# Editing a minibinder against a bifunctional PLP-dependent enzyme

The target is a bifunctional PLP-dependent enzyme with beta-cystathionase and maltose regulon repressor activities, from the Terrabacteria group. The sequence shown may be one domain of it.

Target sequence: MPEGTYMIFLDCTEYCQQTGKNLDEVLKAGWNVGVGWQDGRKFKGSCHIRMNLAVPFSRIQEACDRLEKYVFVK

The site spans helices, strands and loops, and mixes hydrophobic and charged side chains with exposed backbone. The binder has 82 residues, with helices followed by a long loop.

Starting design: PRMSRRDLRKLLRLVTGRDDFSDAKIDRALALIHRAQERGNYPSPSPATRAAAAPGAPEPDISYVDNEPPPPDAEPADAPSQ

Computed backbone of the complex, before any changes:
């Protein structure tokens, strides 16, 4: 078994529809706050984000905090 | 400390807008995440991710991806494909 990699493939369709944002805007917003997620369209998703969760948990906590505050604003 | 069910459900809710994932699905994903974290072999941030960031943005230091397809045992989000 290859070591150390776990990726999650996230469907953002509902968020984009509800806010009027497109996937490119969501991706760029994450990159702008240091979240290194990837365009899921390269992986056959129409409005998906590919995110690596095989990192220390404190980094996942920080990612969620940044995403909640700056990307997925209510 | 390790990622809890609550932490993973929060991430899924933020990105997908759904919170109706079964406990069994959540626990399976957590087991894979915990196993990967135990092995300690973390990938480096990609140059493409760094180049996409706006000037003055924090360096990408969390959750990054490579250009490889996901491994066969990766846990997909439980969302409609169409």
């Amino acid at each position: 078994m290859p070591e150390g990699t776990y990726m999650i493939f996230l469907d953002c369709t509902e968020y984009c529809q509800q806010t009027g944002k497109n996937l490119d805007e969501v991706l760029k917003a994450g990159w702008n706050v240091g979240v290194g997620w990837q365009d899921g369209r390269k992986f056959k998703g129409s409005c998906h984000i590919r995110m690596n969760l095989a990192v220390p948990f404190s980094r996942i906590q920080e990612a969620c905090d940044r995403l909640e505050k700056y990307v997925f604003v209510k | 400390p390790r990622m809890s069910r609550r932490d993973l459900r929060k991430l899924l809710r933020l990105v997908t807008g759904r919170d109706d994932f079964s406990d069994a699905k959540i626990d399976r994903a957590l087991a894979l995440i915990h196993r990967a974290q135990e092995r300690g072999n973390y990938p480096s941030p990609s140059p493409a991710t760094r180049a996409a960031a706006a000037p003055g943005a924090p360096e990408p230091d969390i959750s990054y991806v490579d250009n490889e397809p996901p491994p066969p045992d990766a846990e997909p989000a439980d969302a409609p494909s169409q």

All structures and outcomes here come from computer prediction, and none has been confirmed by experiment. Each variant is compared with the template, the best design so far. Target residues are labelled as such, and all others belong to the binder.

## 1. Y64D, N67D and D73P

In the long loop, the backbone of Y64 hydrogen-bonds to target N52, N67 grazes target Q38 and F43, and D73 has no steady partner. What do Y64D, N67D and D73P do?

Result: Predicted affinity is lower, and the variant cannot be placed reliably. Losing an aromatic ring or crowding acids around D66 may contribute.

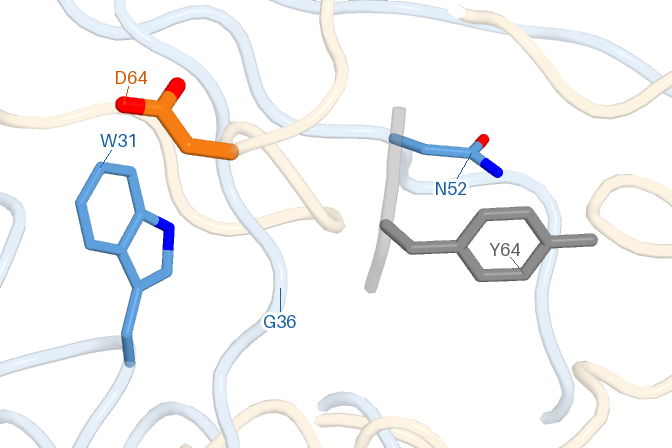
Y64D overlaid on the template's pose near target W31, G36 and N52, with the old side chain gray, the new one orange and target residues blue. Only one of the repeated predictions is pictured each time, with dashes for its possible hydrogen bonds; the text follows the consensus of the predictions, so the two can differ.

## 2. P1I, R2A and V15E

P1 and R2 lie at the start of the chain and brush target F57, while V15 in helix 1 rests against target L10 and F72. How does a variant with P1I, R2A and V15E fare?

Result: It has lower predicted affinity and an uncertain pose. A charge in the hydrophobic surroundings of position 15 is a plausible cause, though that edit is not tested alone.

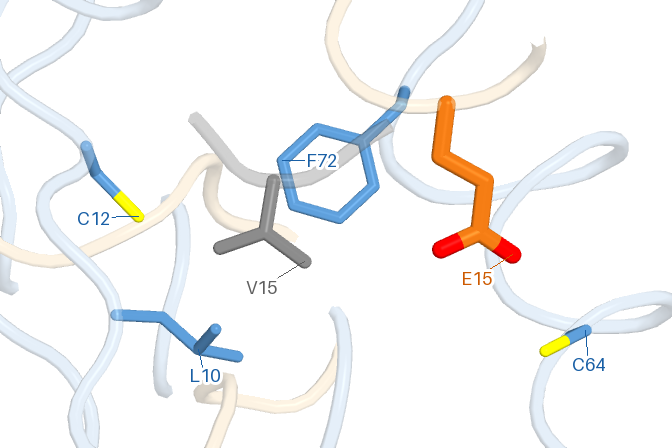
V15E overlaid on the template's pose near target L10, C12, C64 and F72.

## 3. A53F

A53, in the loop after helix 3, sits against target W31. What happens when A53F replaces its methyl group with an aromatic side chain?

Result: Predicted affinity is lower. No dependable pose emerges, so contacts cannot explain why.

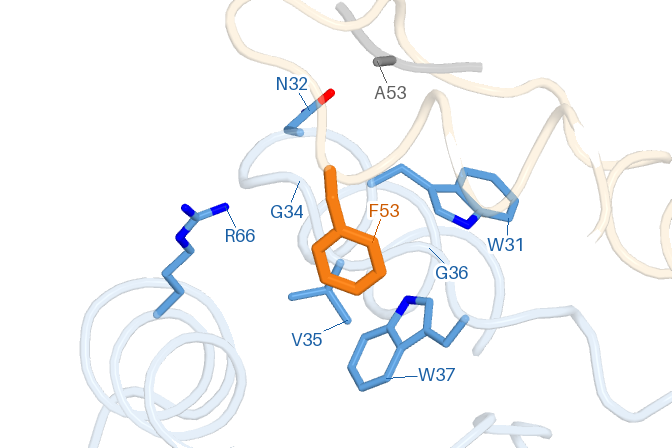
A53F overlaid on the template's pose near target W31, G34 and G36.

## 4. L14P, R35Y and Y42F

L14 in helix 1 meets target E68 and F72, R35 in helix 2 has no regular contact, and loop residue Y42 covers target A54, V55 and P56. What follows from L14P, R35Y and Y42F?

Result: The variant is lower in predicted affinity, and its placement is unresolved. Proline may disrupt helix 1, although the other edits could also matter.

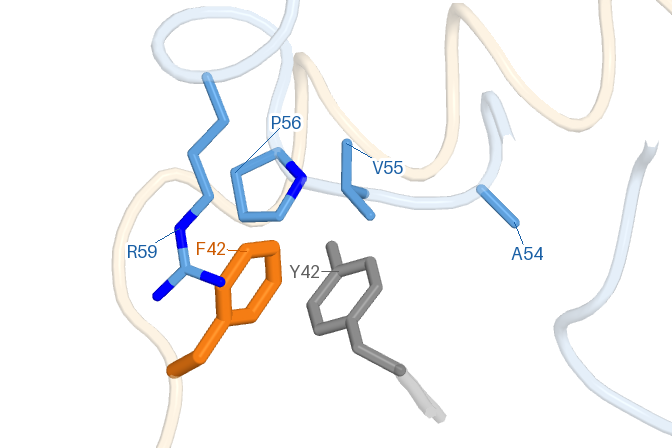
Y42F overlaid on the template's pose near target A54, V55, P56 and R59.

## 5. K10R, A52R and A53F

K10 in helix 1 forms a salt bridge with target E68. A52 in helix 3 skims target W31, and A53 rests on it. How do K10R, A52R and A53F act together?

Result: Predicted affinity is higher, and this variant becomes the template. R10 bridges target D65 and E68 and lies against target C64. F53 contacts target W31 and G36, R52 only skims target W31, and V65 leaves target M51. Arginine's broad charged group probably suits the paired acids. Since A53F alone lowers predicted affinity, any benefit from the ring seems to depend on one or both arginines.

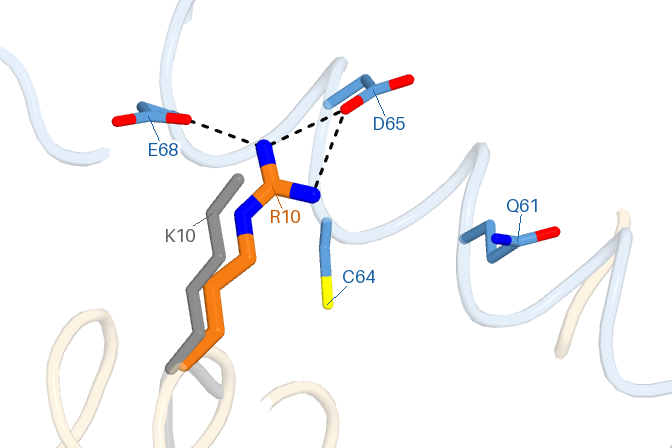
K10R beside target Q61, C64, D65 and E68.

## 6. R10E, R39K and I62L

R10 pairs with target D65 and E68, R39 in helix 2 touches target G4, and loop residue I62 meets target R59 and A63. What is the effect of R10E, R39K and I62L?

Result: Predicted affinity is far lower, with no trustworthy pose. E10 would face two acids, so repulsion is a likely contributor, but the two conservative edits cannot be cleared.

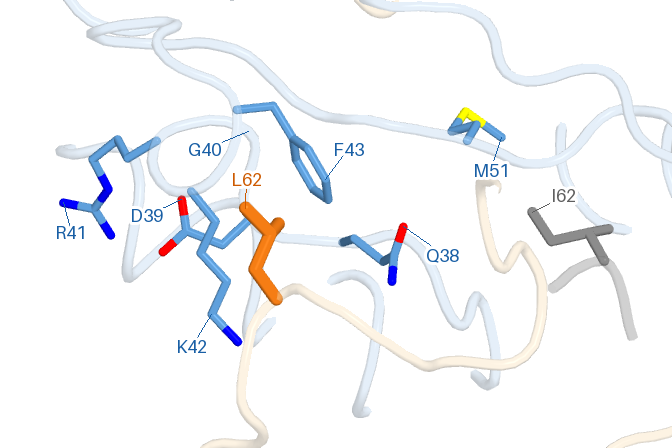
I62L overlaid on the template's pose near target Q38, F43 and M51.

## 7. A36V, V65I and A77R

A36 in helix 2 sits against target A54. In the long loop, V65 contacts target N52 and A77 grazes target F9. How do A36V, V65I and A77R change things?

Result: They give lower predicted affinity and an unsettled pose. Each adds bulk, so crowding is possible, but no single cause stands out.

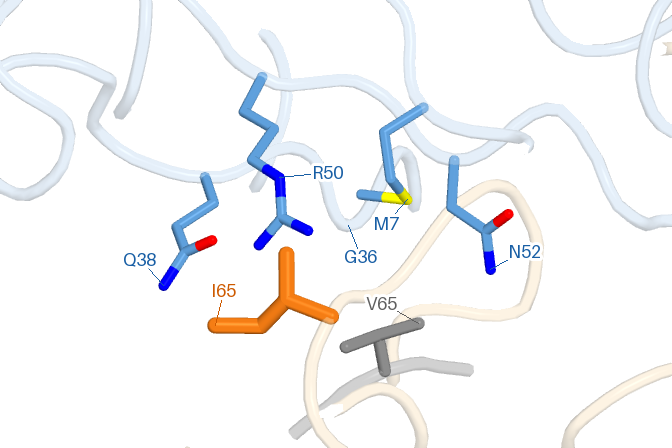
V65I near target M7, G36, Q38, R50 and N52.

## 8. R10Y, I62R and P71Y

R10 bridges target D65 and E68, I62 lies against target R59 and A63, and loop residue P71 has no steady partner. What comes of R10Y, I62R and P71Y?

Result: Predicted affinity is much lower, and the binder's position is uncertain. Tyrosine cannot keep the salt bridges, and R62 would bring a like charge toward target R59. Either could account for the drop.

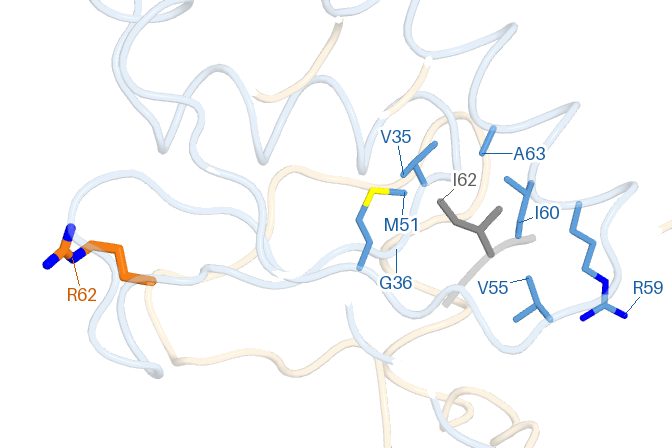
I62R overlaid on the template's pose near target V35, M51, R59 and A63.

## 9. D61V

Loop residue D61 leans on target R59. What happens when D61V exchanges the acid for a small, branched hydrophobic side chain?

Result: Predicted affinity is far higher, and D61V joins the template. V61 nestles against target R59, E62, A63 and R66. The backbones of V61 and I62 now hydrogen-bond to the backbone of target G34, and that of S63 to target N52. I62 also reaches target M51, while P70 leaves target F43. Valine favors an extended backbone, which probably helps align this stretch with the target.

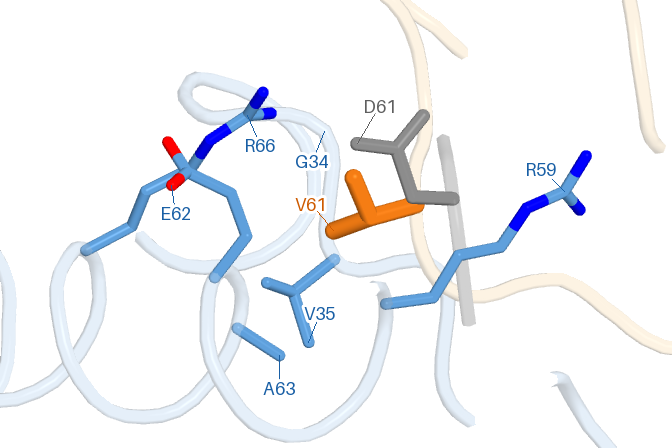
D61V among target G34, V35, R59, E62, A63 and R66.

## 10. P76V

P76, toward the end of the long loop, makes no lasting contact with the target. Does P76V matter?

Result: Predicted affinity is about the same, and the template stays. V76 only brushes target F9, apparently too lightly to count.

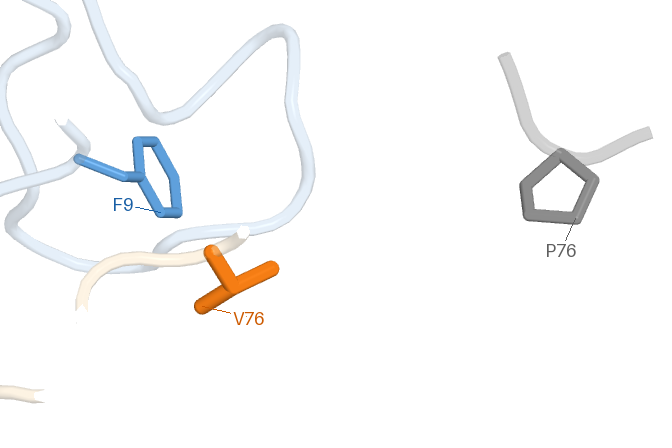
P76V near target F9, with the old binder overlaid on the new pose.

## 11. T49Q

T49 in helix 3 rests on target W31. What does the longer polar side chain of T49Q do?

Result: The edit leaves predicted affinity essentially unchanged and is not kept. Q49 still meets target W31, and P70 regains target F43. Either side chain seems adequate beside the tryptophan.

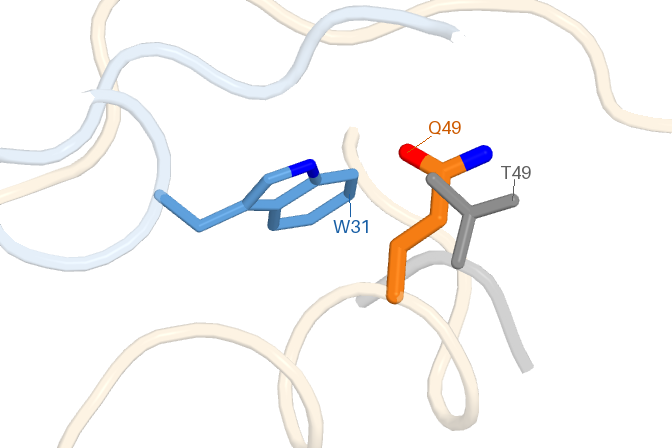
T49Q beside target W31.

## 12. A29Y, F53Q and P80W

A29 in helix 2 grazes target Y6, F53 lies against target W31, G34 and G36, and P80 near the chain's end has no stable contact. How do A29Y, F53Q and P80W fare?

Result: Predicted affinity is far lower. Q53 merely skims target W31 through G34, while Y29 grazes target Y6 and W80 target D11. S63 loses its bond to target N52 and Y64 leaves target W31, although V65 gains contacts with target Q38 and N52. In this template, removing the ring at 53 may loosen the neighboring loop.

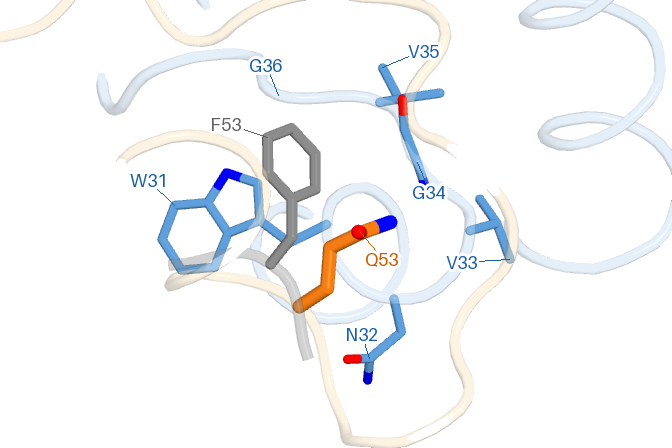
F53Q beside target residues W31 through G36.

## 13. R52K

R52 in helix 3 lies against target W31 in the current template. What changes with R52K?

Result: Predicted affinity holds about level, and R52 stays. K52 keeps the contact, suggesting that either long, positive side chain can lie along the ring.

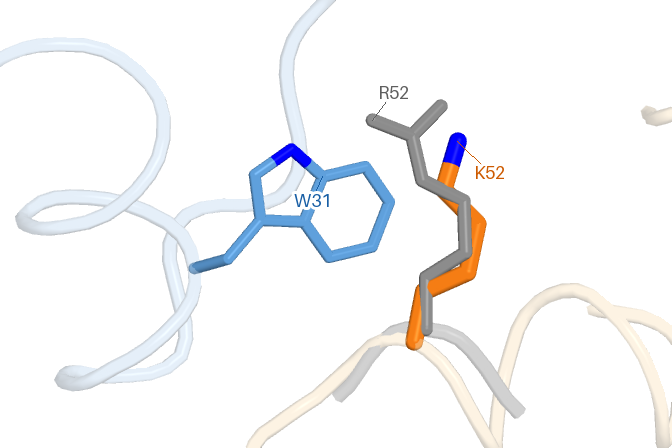
R52K beside target W31.

## 14. E68M, P76V and A77F

In the binder's long loop, E68 lightly touches target R50, while P76 and A77 lack steady partners. What do E68M, P76V and A77F do together?

Result: The variant has higher predicted affinity and becomes the template. M68 contacts target T5, and its backbone hydrogen-bonds to target R50. V76 meets target F9 and K44. F77 lies on target I8 and L10 and pairs its backbone with target F9 and D11. Elsewhere, N41 bonds to target E3 and P70 reaches target M7 and F9, while T16 leaves target D11 and Y64 leaves target W37.

The hydrophobic side chains probably help the tail settle along the target's strand. P76V alone changes little, so the gain appears to need at least one of the other edits.

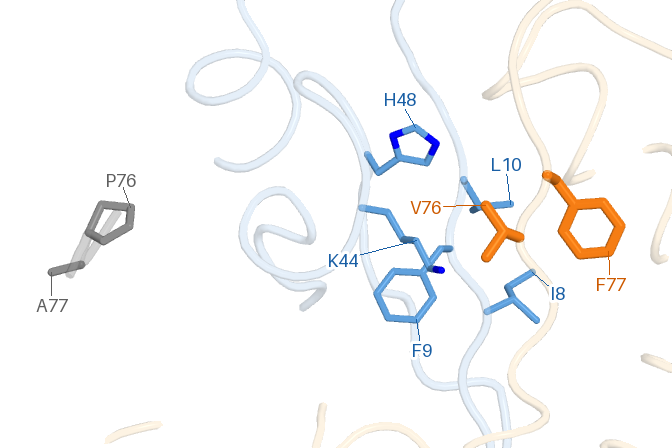
A77F and P76V near target I8, F9, L10, K44 and H48, with the old binder overlaid on the new pose.

## 15. A57E, E59L and A79L

Along the loop, A57 skims target W31, N32 and G34, and the backbone of E59 bonds to target R66. A79 touches target D11 and forms a backbone hydrogen bond to it. What follows from A57E, E59L and A79L?

Result: Predicted affinity is much lower. E57 and L79 have no steady contacts, and L59 only grazes target R66. The lost hydrogen bonds may loosen the loop, and a new salt bridge from R39 to target E3 apparently cannot compensate.

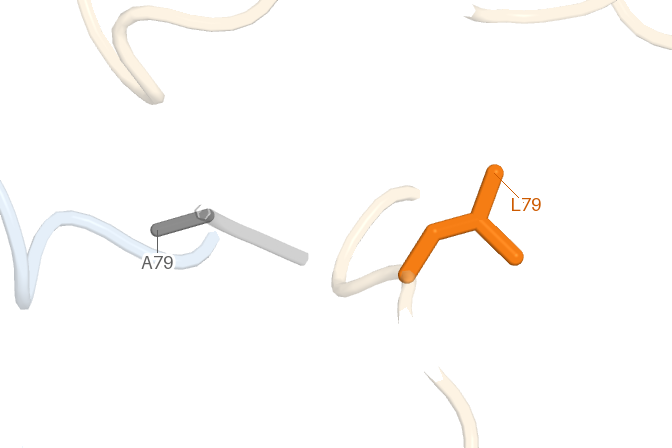
A79L with the old binder overlaid on the new pose and no target residue near enough to draw.

## 16. L14Y, A29V and R52M

L14 sits against target C64 and E68, A29 brushes target Y6, and R52 rests on target W31. How do the helix edits L14Y, A29V and R52M turn out?

Result: They leave predicted affinity far lower. Y14 hydrogen-bonds to target E68 and touches target F72, V29 grazes target I8, and M52 stays on target W31. Positions 10 and 14 both lose target C64, Q37 leaves target F57, and N41 loses its bond to target E3. Tyrosine's bulk may shift helix 1, though losing the charge at 52 could also contribute.

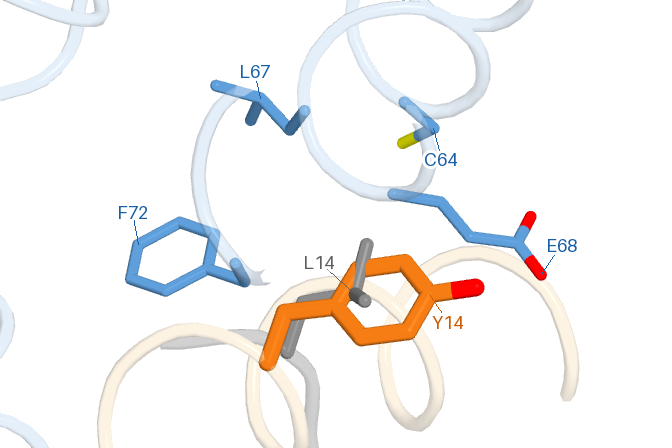
L14Y near target C64, L67, E68 and F72.

## 17. L32R

L32 in helix 2 lies against target Y6. What happens when L32R introduces a charge?

Result: Predicted affinity is much the same, so L32 remains. R32 keeps the contact, perhaps through the hydrocarbon part of its side chain, while N41 loses its bond to target E3.

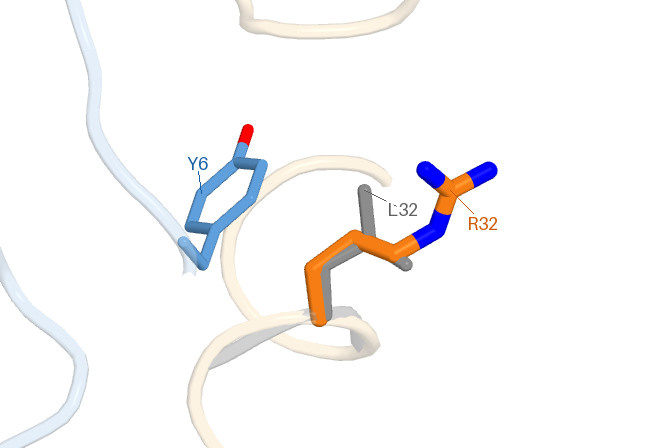
L32R beside target Y6.

## What does this target want from a binder?

The best design is variant 14, carrying K10R, A52R, A53F, D61V, E68M, P76V and A77F. Its predicted affinity is far higher than the starting design's, and its interface is modelled with confidence.

Final design: PRMSRRDLRRLLRLVTGRDDFSDAKIDRALALIHRAQERGNYPSPSPATRARFAPGAPEPVISYVDNMPPPPDAEVFDAPSQ

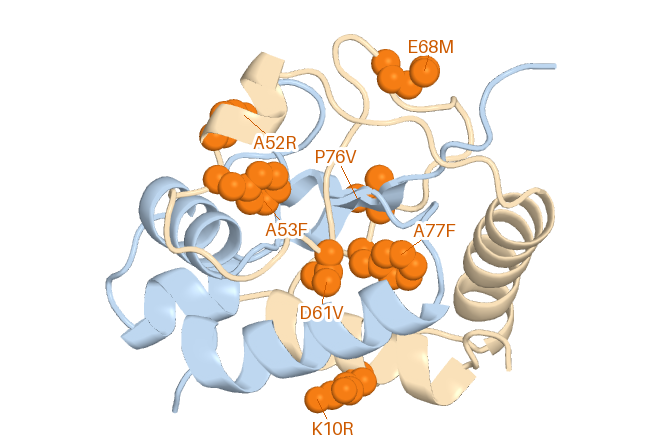
The final complex, with the target pale blue, the binder pale orange and side chains that differ from the start as orange spheres.

The predictions favor a loop that pairs with the target's backbone and adds hydrophobic contacts alongside. The clearest case is valine at 61, the only edit to raise predicted affinity on its own, which lies with I62 along target G34 to G36. Farther on, M68, V76 and F77 are favored as a group, with F77 running along target I8 to D11.

In helix 1, the favored arrangement has arginine at 10 facing target D65 and E68, with aliphatic L11, L14 and V15 covering the surface around target C64 and F72. Beside target W31, phenylalanine at 53 is favored in the company of R10 and a long positive side chain at 52, but not alone. Glutamine at 49, lysine at 52 and arginine at 32 are tolerated.

The predictions disfavor variants with glutamate or tyrosine at 10, proline or tyrosine at 14, an acid at 15, glutamine at 53, leucine or arginine at 62, or leucine at 59 and 79. Each of these comes bundled with other edits, so its individual cost remains an inference.